# Side-chain swaps in a minibinder against a peptidase C1A protein

The target is a peptidase C1A papain C-terminal domain-containing protein from Autobranchia.

Target sequence: MHDCCAKTPIASNHIFQCVLDIGGLCSTGDYPRSTSVCKNSTCQAVATVNGGKQVPTGDETAMKAAVYTTPVFALVDASHPSFQLYRAGTYIEPRCSSSMLDHALQVVGYGSASGVDYWICKNSWGVNWGMQGYIYIARNKGNMCGIASFTLYHV

Starting binder sequence: NIEELIEEMEEYVEEIRERIRRGSPNARRLSVLARRIEELIEELREALEELEEDEDDEEIKEEIFDIIISILIFLYAAKKIAEDEDRQ

In silico complex, binder last:
Amino acid sequence: MHDCCAKTPIASNHIFQCVLDIGGLCSTGDYPRSTSVCKNSTCQAVATVNGGKQVPTGDETAMKAAVYTTPVFALVDASHPSFQLYRAGTYIEPRCSSSMLDHALQVVGYGSASGVDYWICKNSWGVNWGMQGYIYIARNKGNMCGIASFTLYHV
Amino acid sequence: NIEELIEEMEEYVEEIRERIRRGSPNARRLSVLARRIEELIEELREALEELEEDEDDEEIKEEIFDIIISILIFLYAAKKIAEDEDRQ
């Protein structure tokens, strides 16, 4: 029942302690009996933010290996209007920053089509944005929008 | 005790802002992170108000959880920058 930060108190770095408490419960493999709120996806997200791994900055080859095994949170530069207006296809924005990261995506896969490599990313703006809530971001194209600049994943 | 969690998040944002004011070499990156966290905290407050109006709304519960996880990712990123600066 400690699973969704229902317990208090929390000290000056309490946010991370709450995440640690949930992570501990998930590690025992007994979380389904502990609470109605902590599902498998919740445990994965909590474990990731509590002590996840990062790929080396900009290393899209290492990122591909990580995404093969598990979804990866990635921070990106989503500040350009082309991102908000995205509908379909592989997103390439020449003005994207690889360091001024203002948005979180979950990278769930990758692919290639017609000689273009891409990351399959889930956005949080609902199913009416992009491709049913997803965006393809160019992969192996110079760390597009900083997709490999700050990553978190857990195995 | 969500209100206490929000206060802790706001305290950490103030620590980020103070580091910027002291001349962090990463002030621009930290500024972007702080602004996003502040915006997400406001979205969290709005979603919590919606939940109070319909306590069984599972869609809003999922939204709240996603907002909290996003805030934690941004806080983690800011913490890593701060730790790297402190080592130098």

All structures and binding outcomes here are predictions, with no experimental measurements behind them.

## 1. Ala77Val

The predicted call for Ala77Val is sharply reduced binding. Ala77, in binder helix 3, rests against target Phe150, whereas the valine candidate has no reliable bound position. A β-branched side chain may fit this helical site poorly. The starting design remains the template, the best design so far and the basis for the next swap.

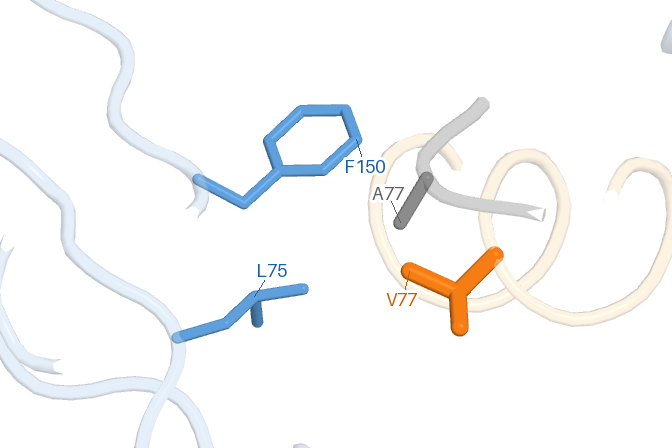
Ala77Val is shown with target Leu75 and Phe150, with the old side chain gray, the new one orange and target residues blue. Each close-up shows one of several predicted models, with close polar atoms joined by dashes; the text goes by what most predictions agree on, which may be fewer bonds.

## 2. Arg28Phe

If the binder is given Arg28Phe, it will likely bind the target far worse. Arg28, in helix 2, lies against target Met100. Although phenylalanine often pairs well with methionine, this candidate cannot be placed with confidence, suggesting that arginine's flexibility or charge matters.

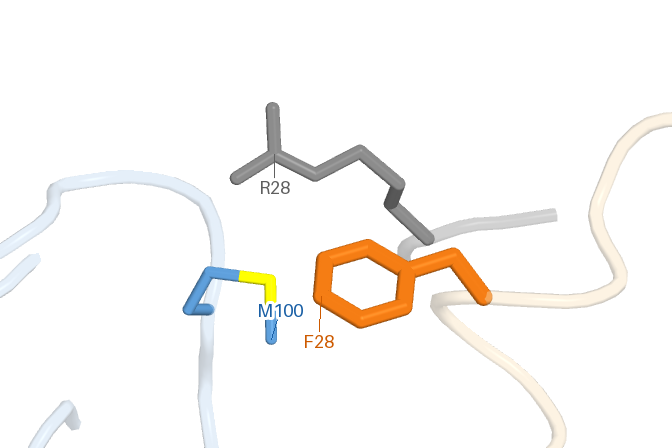
Arg28Phe is shown with target Met100.

## 3. Arg28Glu/Lys79Met

Edited by Arg28Glu/Lys79Met, the binder is expected to bind less strongly. Glu28 still meets target Met100, and Met79 in helix 3 settles against target Phe16, which lysine only grazed. The binder also shifts. The charge reversal may outweigh the added hydrophobic contact, but neither swap is tested alone.

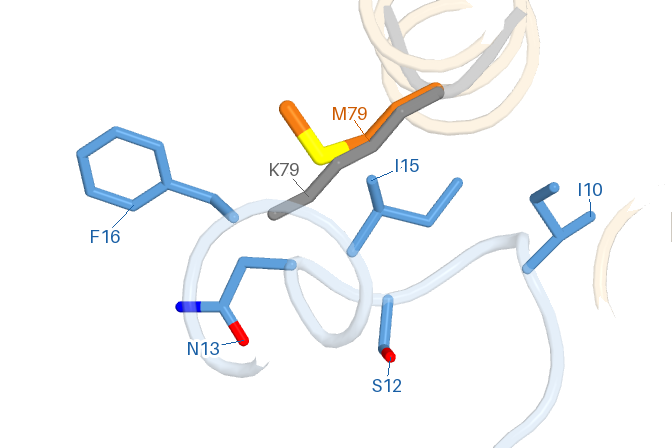
Lys79Met is shown with target Ile10, Ser12, Asn13, Ile15 and Phe16, with the old binder overlaid on the new pose.

## 4. Phe65Leu/Leu72Phe

Where Phe65Leu/Leu72Phe is made, predicted affinity is roughly preserved. In helix 3, position 65 loses target Thr42 and only brushes Ser41, while Phe72 keeps leucine's target partners, Val19 and Val49. The binder moves, and its Ile69 reaches target Phe73. Gains and losses may cancel, and the template is unchanged.

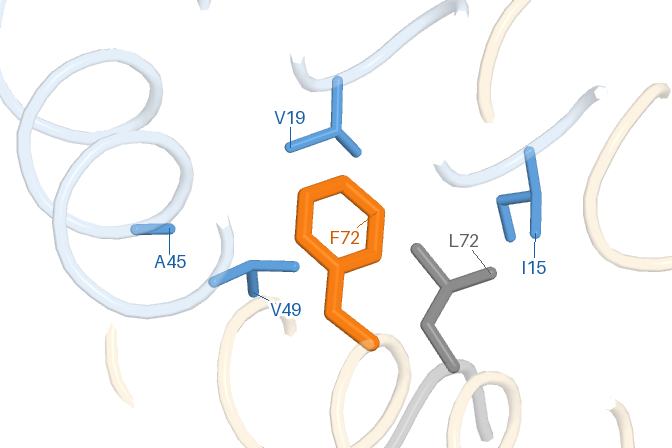
Leu72Phe is shown with target Ile15, Val19, Ala45 and Val49.

## 5. Leu33Lys

For Leu33Lys, the prediction is greatly reduced binding. Leu33, in helix 2, makes only glancing contact with target Leu75 and Leu101, yet lysine leaves no dependable complex. Lost contacts hardly explain this; a charge beside those leucines, or disturbed packing within the binder, might.

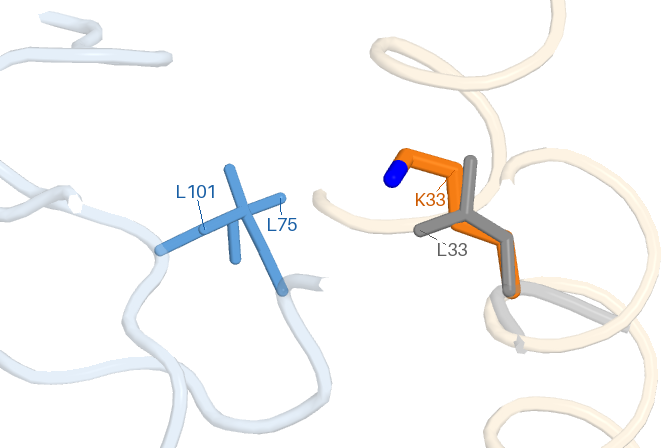
Leu33Lys is overlaid on the earlier design's pose, with target Leu75 and Leu101.

## 6. Arg36Asn/Tyr76His

Given Arg36Asn/Tyr76His, the binder will likely bind much worse. In the template, Arg36 in helix 2 lies against target Asp102 and hydrogen-bonds to its backbone, while Tyr76 in helix 3 covers target Phe150 and Leu152. The candidate's placement is uncertain. Asparagine may be too short for the hydrogen bond, or histidine too polar for the hydrophobic patch.

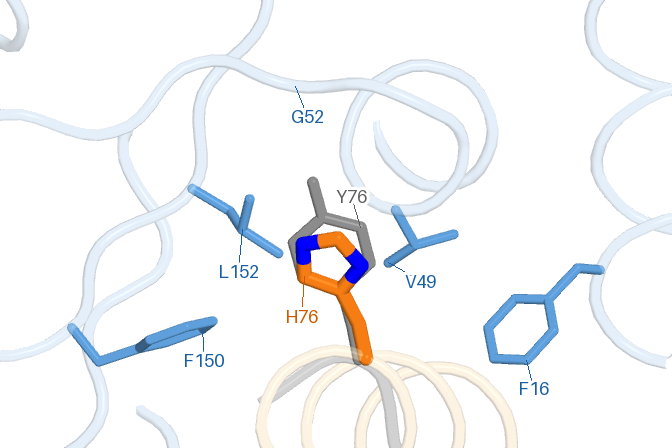
Tyr76His is overlaid on the earlier design's pose, with target Phe16, Val49, Gly52, Phe150 and Leu152.

## 7. Ala77Phe

With Ala77Phe, the binder is expected to bind far less strongly. The ring retains alanine's contact with target Phe150 and adds Leu75, but the binder is displaced. Accommodating this bulk may compromise the wider fit, so an added contact need not be a gain.

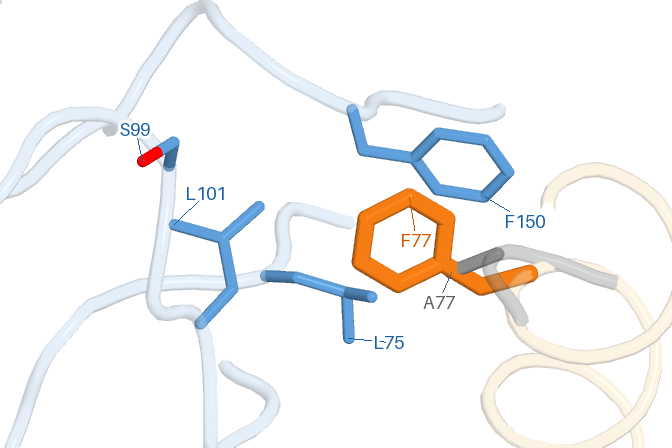
Ala77Phe is shown with target Leu75, Ser99, Leu101 and Phe150.

## 8. Ala77Trp

Where Ala77Trp is made, computed affinity drops steeply. Alanine's contact with target Phe150 gives way to a complex with no well-defined arrangement. Like valine and phenylalanine, tryptophan may crowd the site as the surrounding side chains now stand.

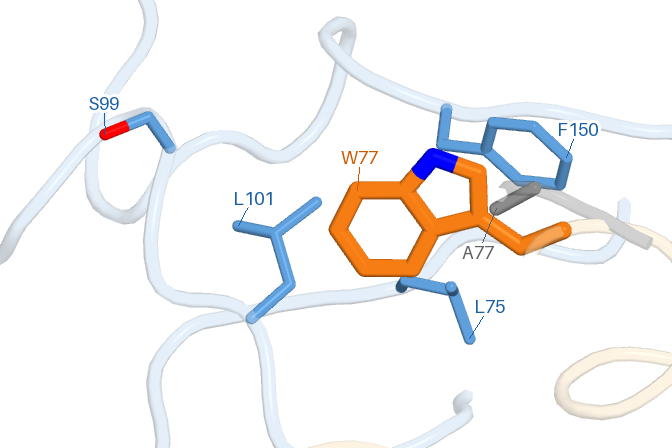
Ala77Trp is shown with target Leu75, Ser99, Leu101 and Phe150.

## 9. Tyr76Met

The predicted call for Tyr76Met is enhanced binding. Methionine keeps target Leu152 but gives up Phe150. As the binder repositions, its Lys80 takes up target Phe150 and its Arg29 reaches target Ser99. A flexible hydrophobic chain may let both helices seat better than the rigid ring does. This candidate becomes the template.

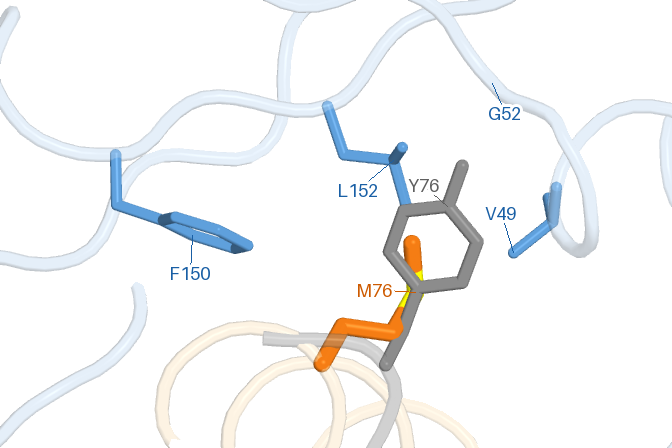
Tyr76Met is shown with target Val49, Gly52, Phe150 and Leu152.

## 10. Ala77Val

If the new template is given Ala77Val, it will likely bind far worse. Ala77 still sits against target Phe150, and valine again yields no trustworthy placement. Methionine at the neighboring position apparently does not relieve the problem.

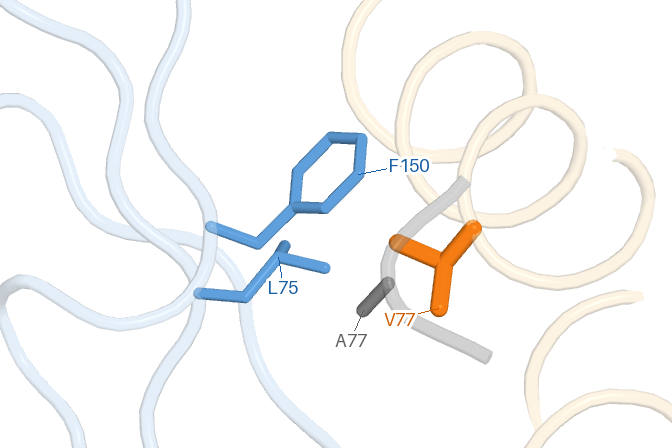
Ala77Val is shown with target Leu75 and Phe150.

## 11. Leu5Tyr/Phe65Ile

Edited by Leu5Tyr/Phe65Ile, the binder is predicted to bind about as strongly. Position 5, in helix 1, trades target Ile15 for Cys18 as the pose changes. Ile65 meets target Thr42, whereas Phe65 has no consistent partner in this template. Neither swap is carried forward.

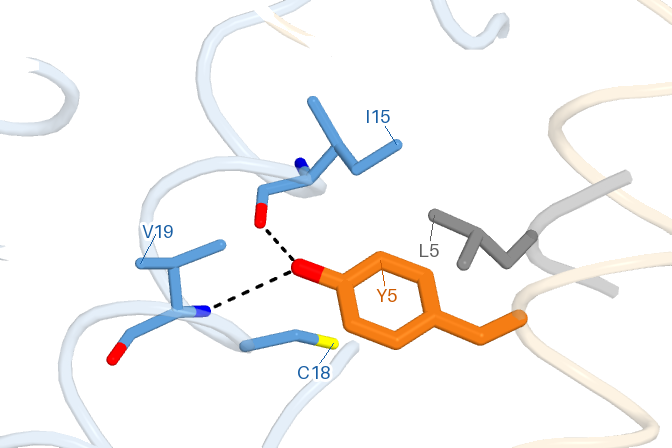
Leu5Tyr is shown with target Ile15, Cys18 and Val19.

## 12. Lys80Gln

Where Lys80Gln is made, modelled affinity climbs. This helix 3 position stays against target Phe150 and gains a hydrogen bond to target Gln54. A neutral amide plausibly suits this border between hydrophobic and polar surface. Binder Leu5 and Ile68 also pick up target Cys18 and Ile22, respectively. Gln80 joins Met76 in the template.

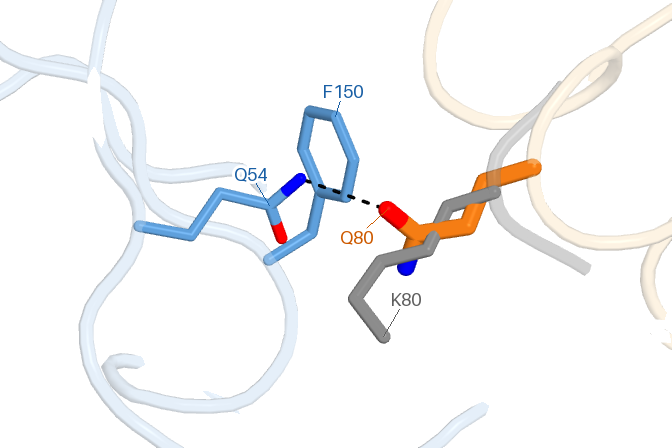
Lys80Gln is shown with target Gln54 and Phe150.

## 13. Lys61Ile

For Lys61Ile, the prediction is essentially unchanged binding. Lys61, early in helix 3, has no persistent target partner, while isoleucine reaches target Val37. Binder Ile69 gains target Val46, but binder Leu5 loses target Ile15, perhaps offsetting the gains. The template stands.

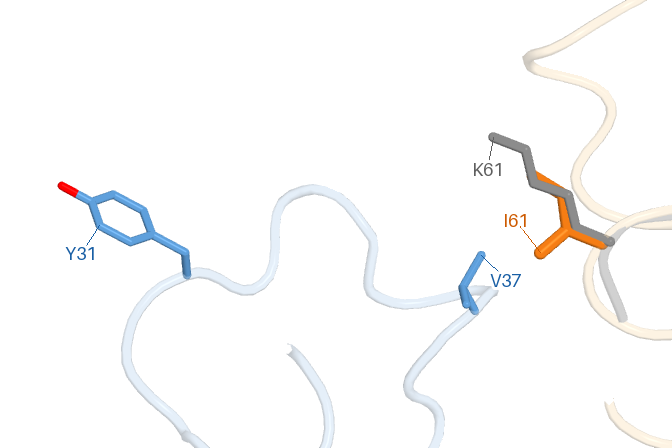
Lys61Ile is shown with target Tyr31 and Val37.

## 14. Lys61Leu

Given Lys61Leu, the binder will likely bind much as before. Leucine merely skims target Met1, and binder Ile68 loses target Ile22. Position 61 seems peripheral, and lysine is retained.

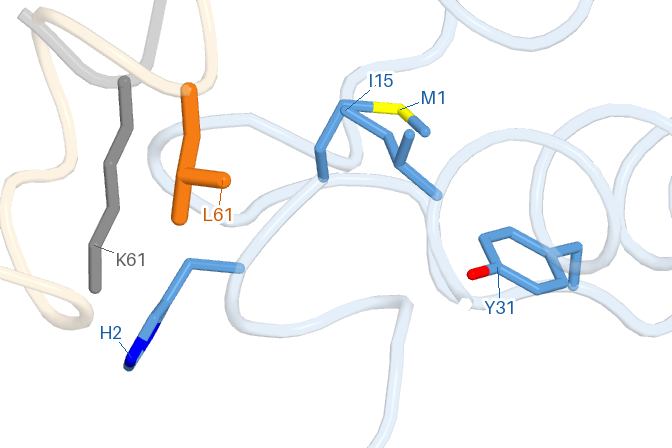
Lys61Leu is shown with target Met1, His2, Ile15 and Tyr31.

## 15. Phe74Met/Ala77His

With Phe74Met/Ala77His, the binder is expected to bind more strongly. Met74 keeps target Leu75 and His103 but releases Asp102 and Ala104. His77 keeps target Phe150 and adds Leu75 and Leu101. In the shifted complex, binder Arg29 hydrogen-bonds to the target Ser99 backbone, Ile73 gains target Leu152 and Met76 gains target Phe150, while Ile68 loses target Ile22.

The swaps lie about one turn apart in helix 3, so flexible methionine may make room for histidine where larger residues previously fared badly. Neither can be credited alone, and both enter the template.

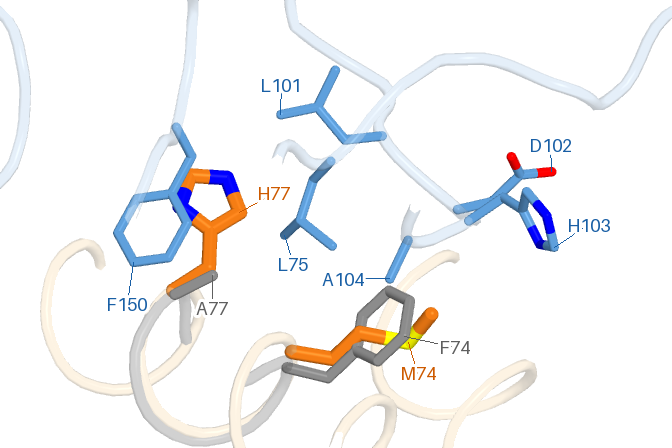
Phe74Met/Ala77His is shown with target Leu75, Leu101, Asp102, His103, Ala104 and Phe150.

## 16. Phe65Asn/Leu72His

Where Phe65Asn/Leu72His is made, predicted affinity holds about level. Asn65 retains target Thr42 but loses Ala45 and Val46, and position 72 exchanges target Ile15 for Phe16 and Val49. The binder shifts, its Asp66 gaining target Ser124 and its Ile69 losing target Val49. These polar swaps appear tolerated together, but are not kept.

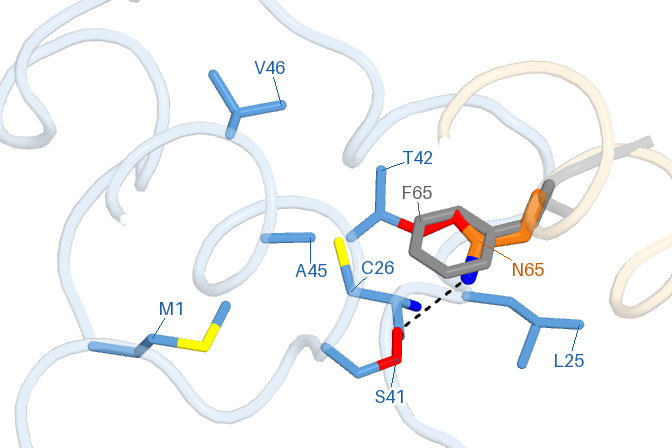
Phe65Asn is shown with target Met1, Leu25, Cys26, Ser41, Thr42, Ala45 and Val46.

## Final design and target preferences

The best design is candidate 15, which carries Phe74Met/Tyr76Met/Ala77His/Lys80Gln. It has a confidently modelled interface and is predicted to bind far better than the starting design.

Final sequence: NIEELIEEMEEYVEEIRERIRRGSPNARRLSVLARRIEELIEELREALEELEEDEDDEEIKEEIFDIIISILIMLMHAKQIAEDEDRQ

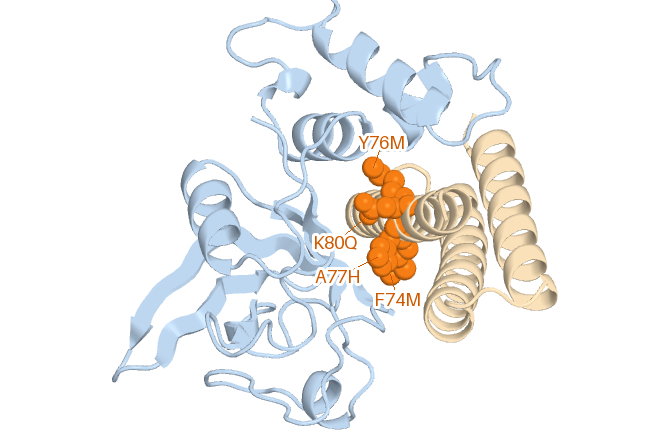
The final complex is shown with the target pale blue, the binder pale orange and side chains that differ from the start as orange spheres.

The predictions favor a largely hydrophobic face on binder helix 3, with Ile69, Ile73, Met74 and Met76 covering a target surface that includes Val49, Phe73, Leu75, Phe150 and Leu152. They prefer flexible methionine to tyrosine at 76, and favor His77 paired with Met74. Glutamine is preferred to lysine at 80, although its hydrogen bond is not among the final complex's main contacts.

On helix 2, they favor retaining the long arginines at 28, 29 and 36, which join Val32 against target Ser99, Met100 and Asp102, with Arg29 and Arg36 bonding to the backbone. Helix 1 adds Leu5, Glu8 and Met9 against target His14, Ile15 and Cys18.

Binder positions 5, 61, 65 and 72 accept the swaps tried without clear gain. The predictions disfavor phenylalanine at 28, lysine at 33, the pairs Arg28Glu/Lys79Met and Arg36Asn/Tyr76His, and valine, phenylalanine or tryptophan at 77 while Phe74 is present.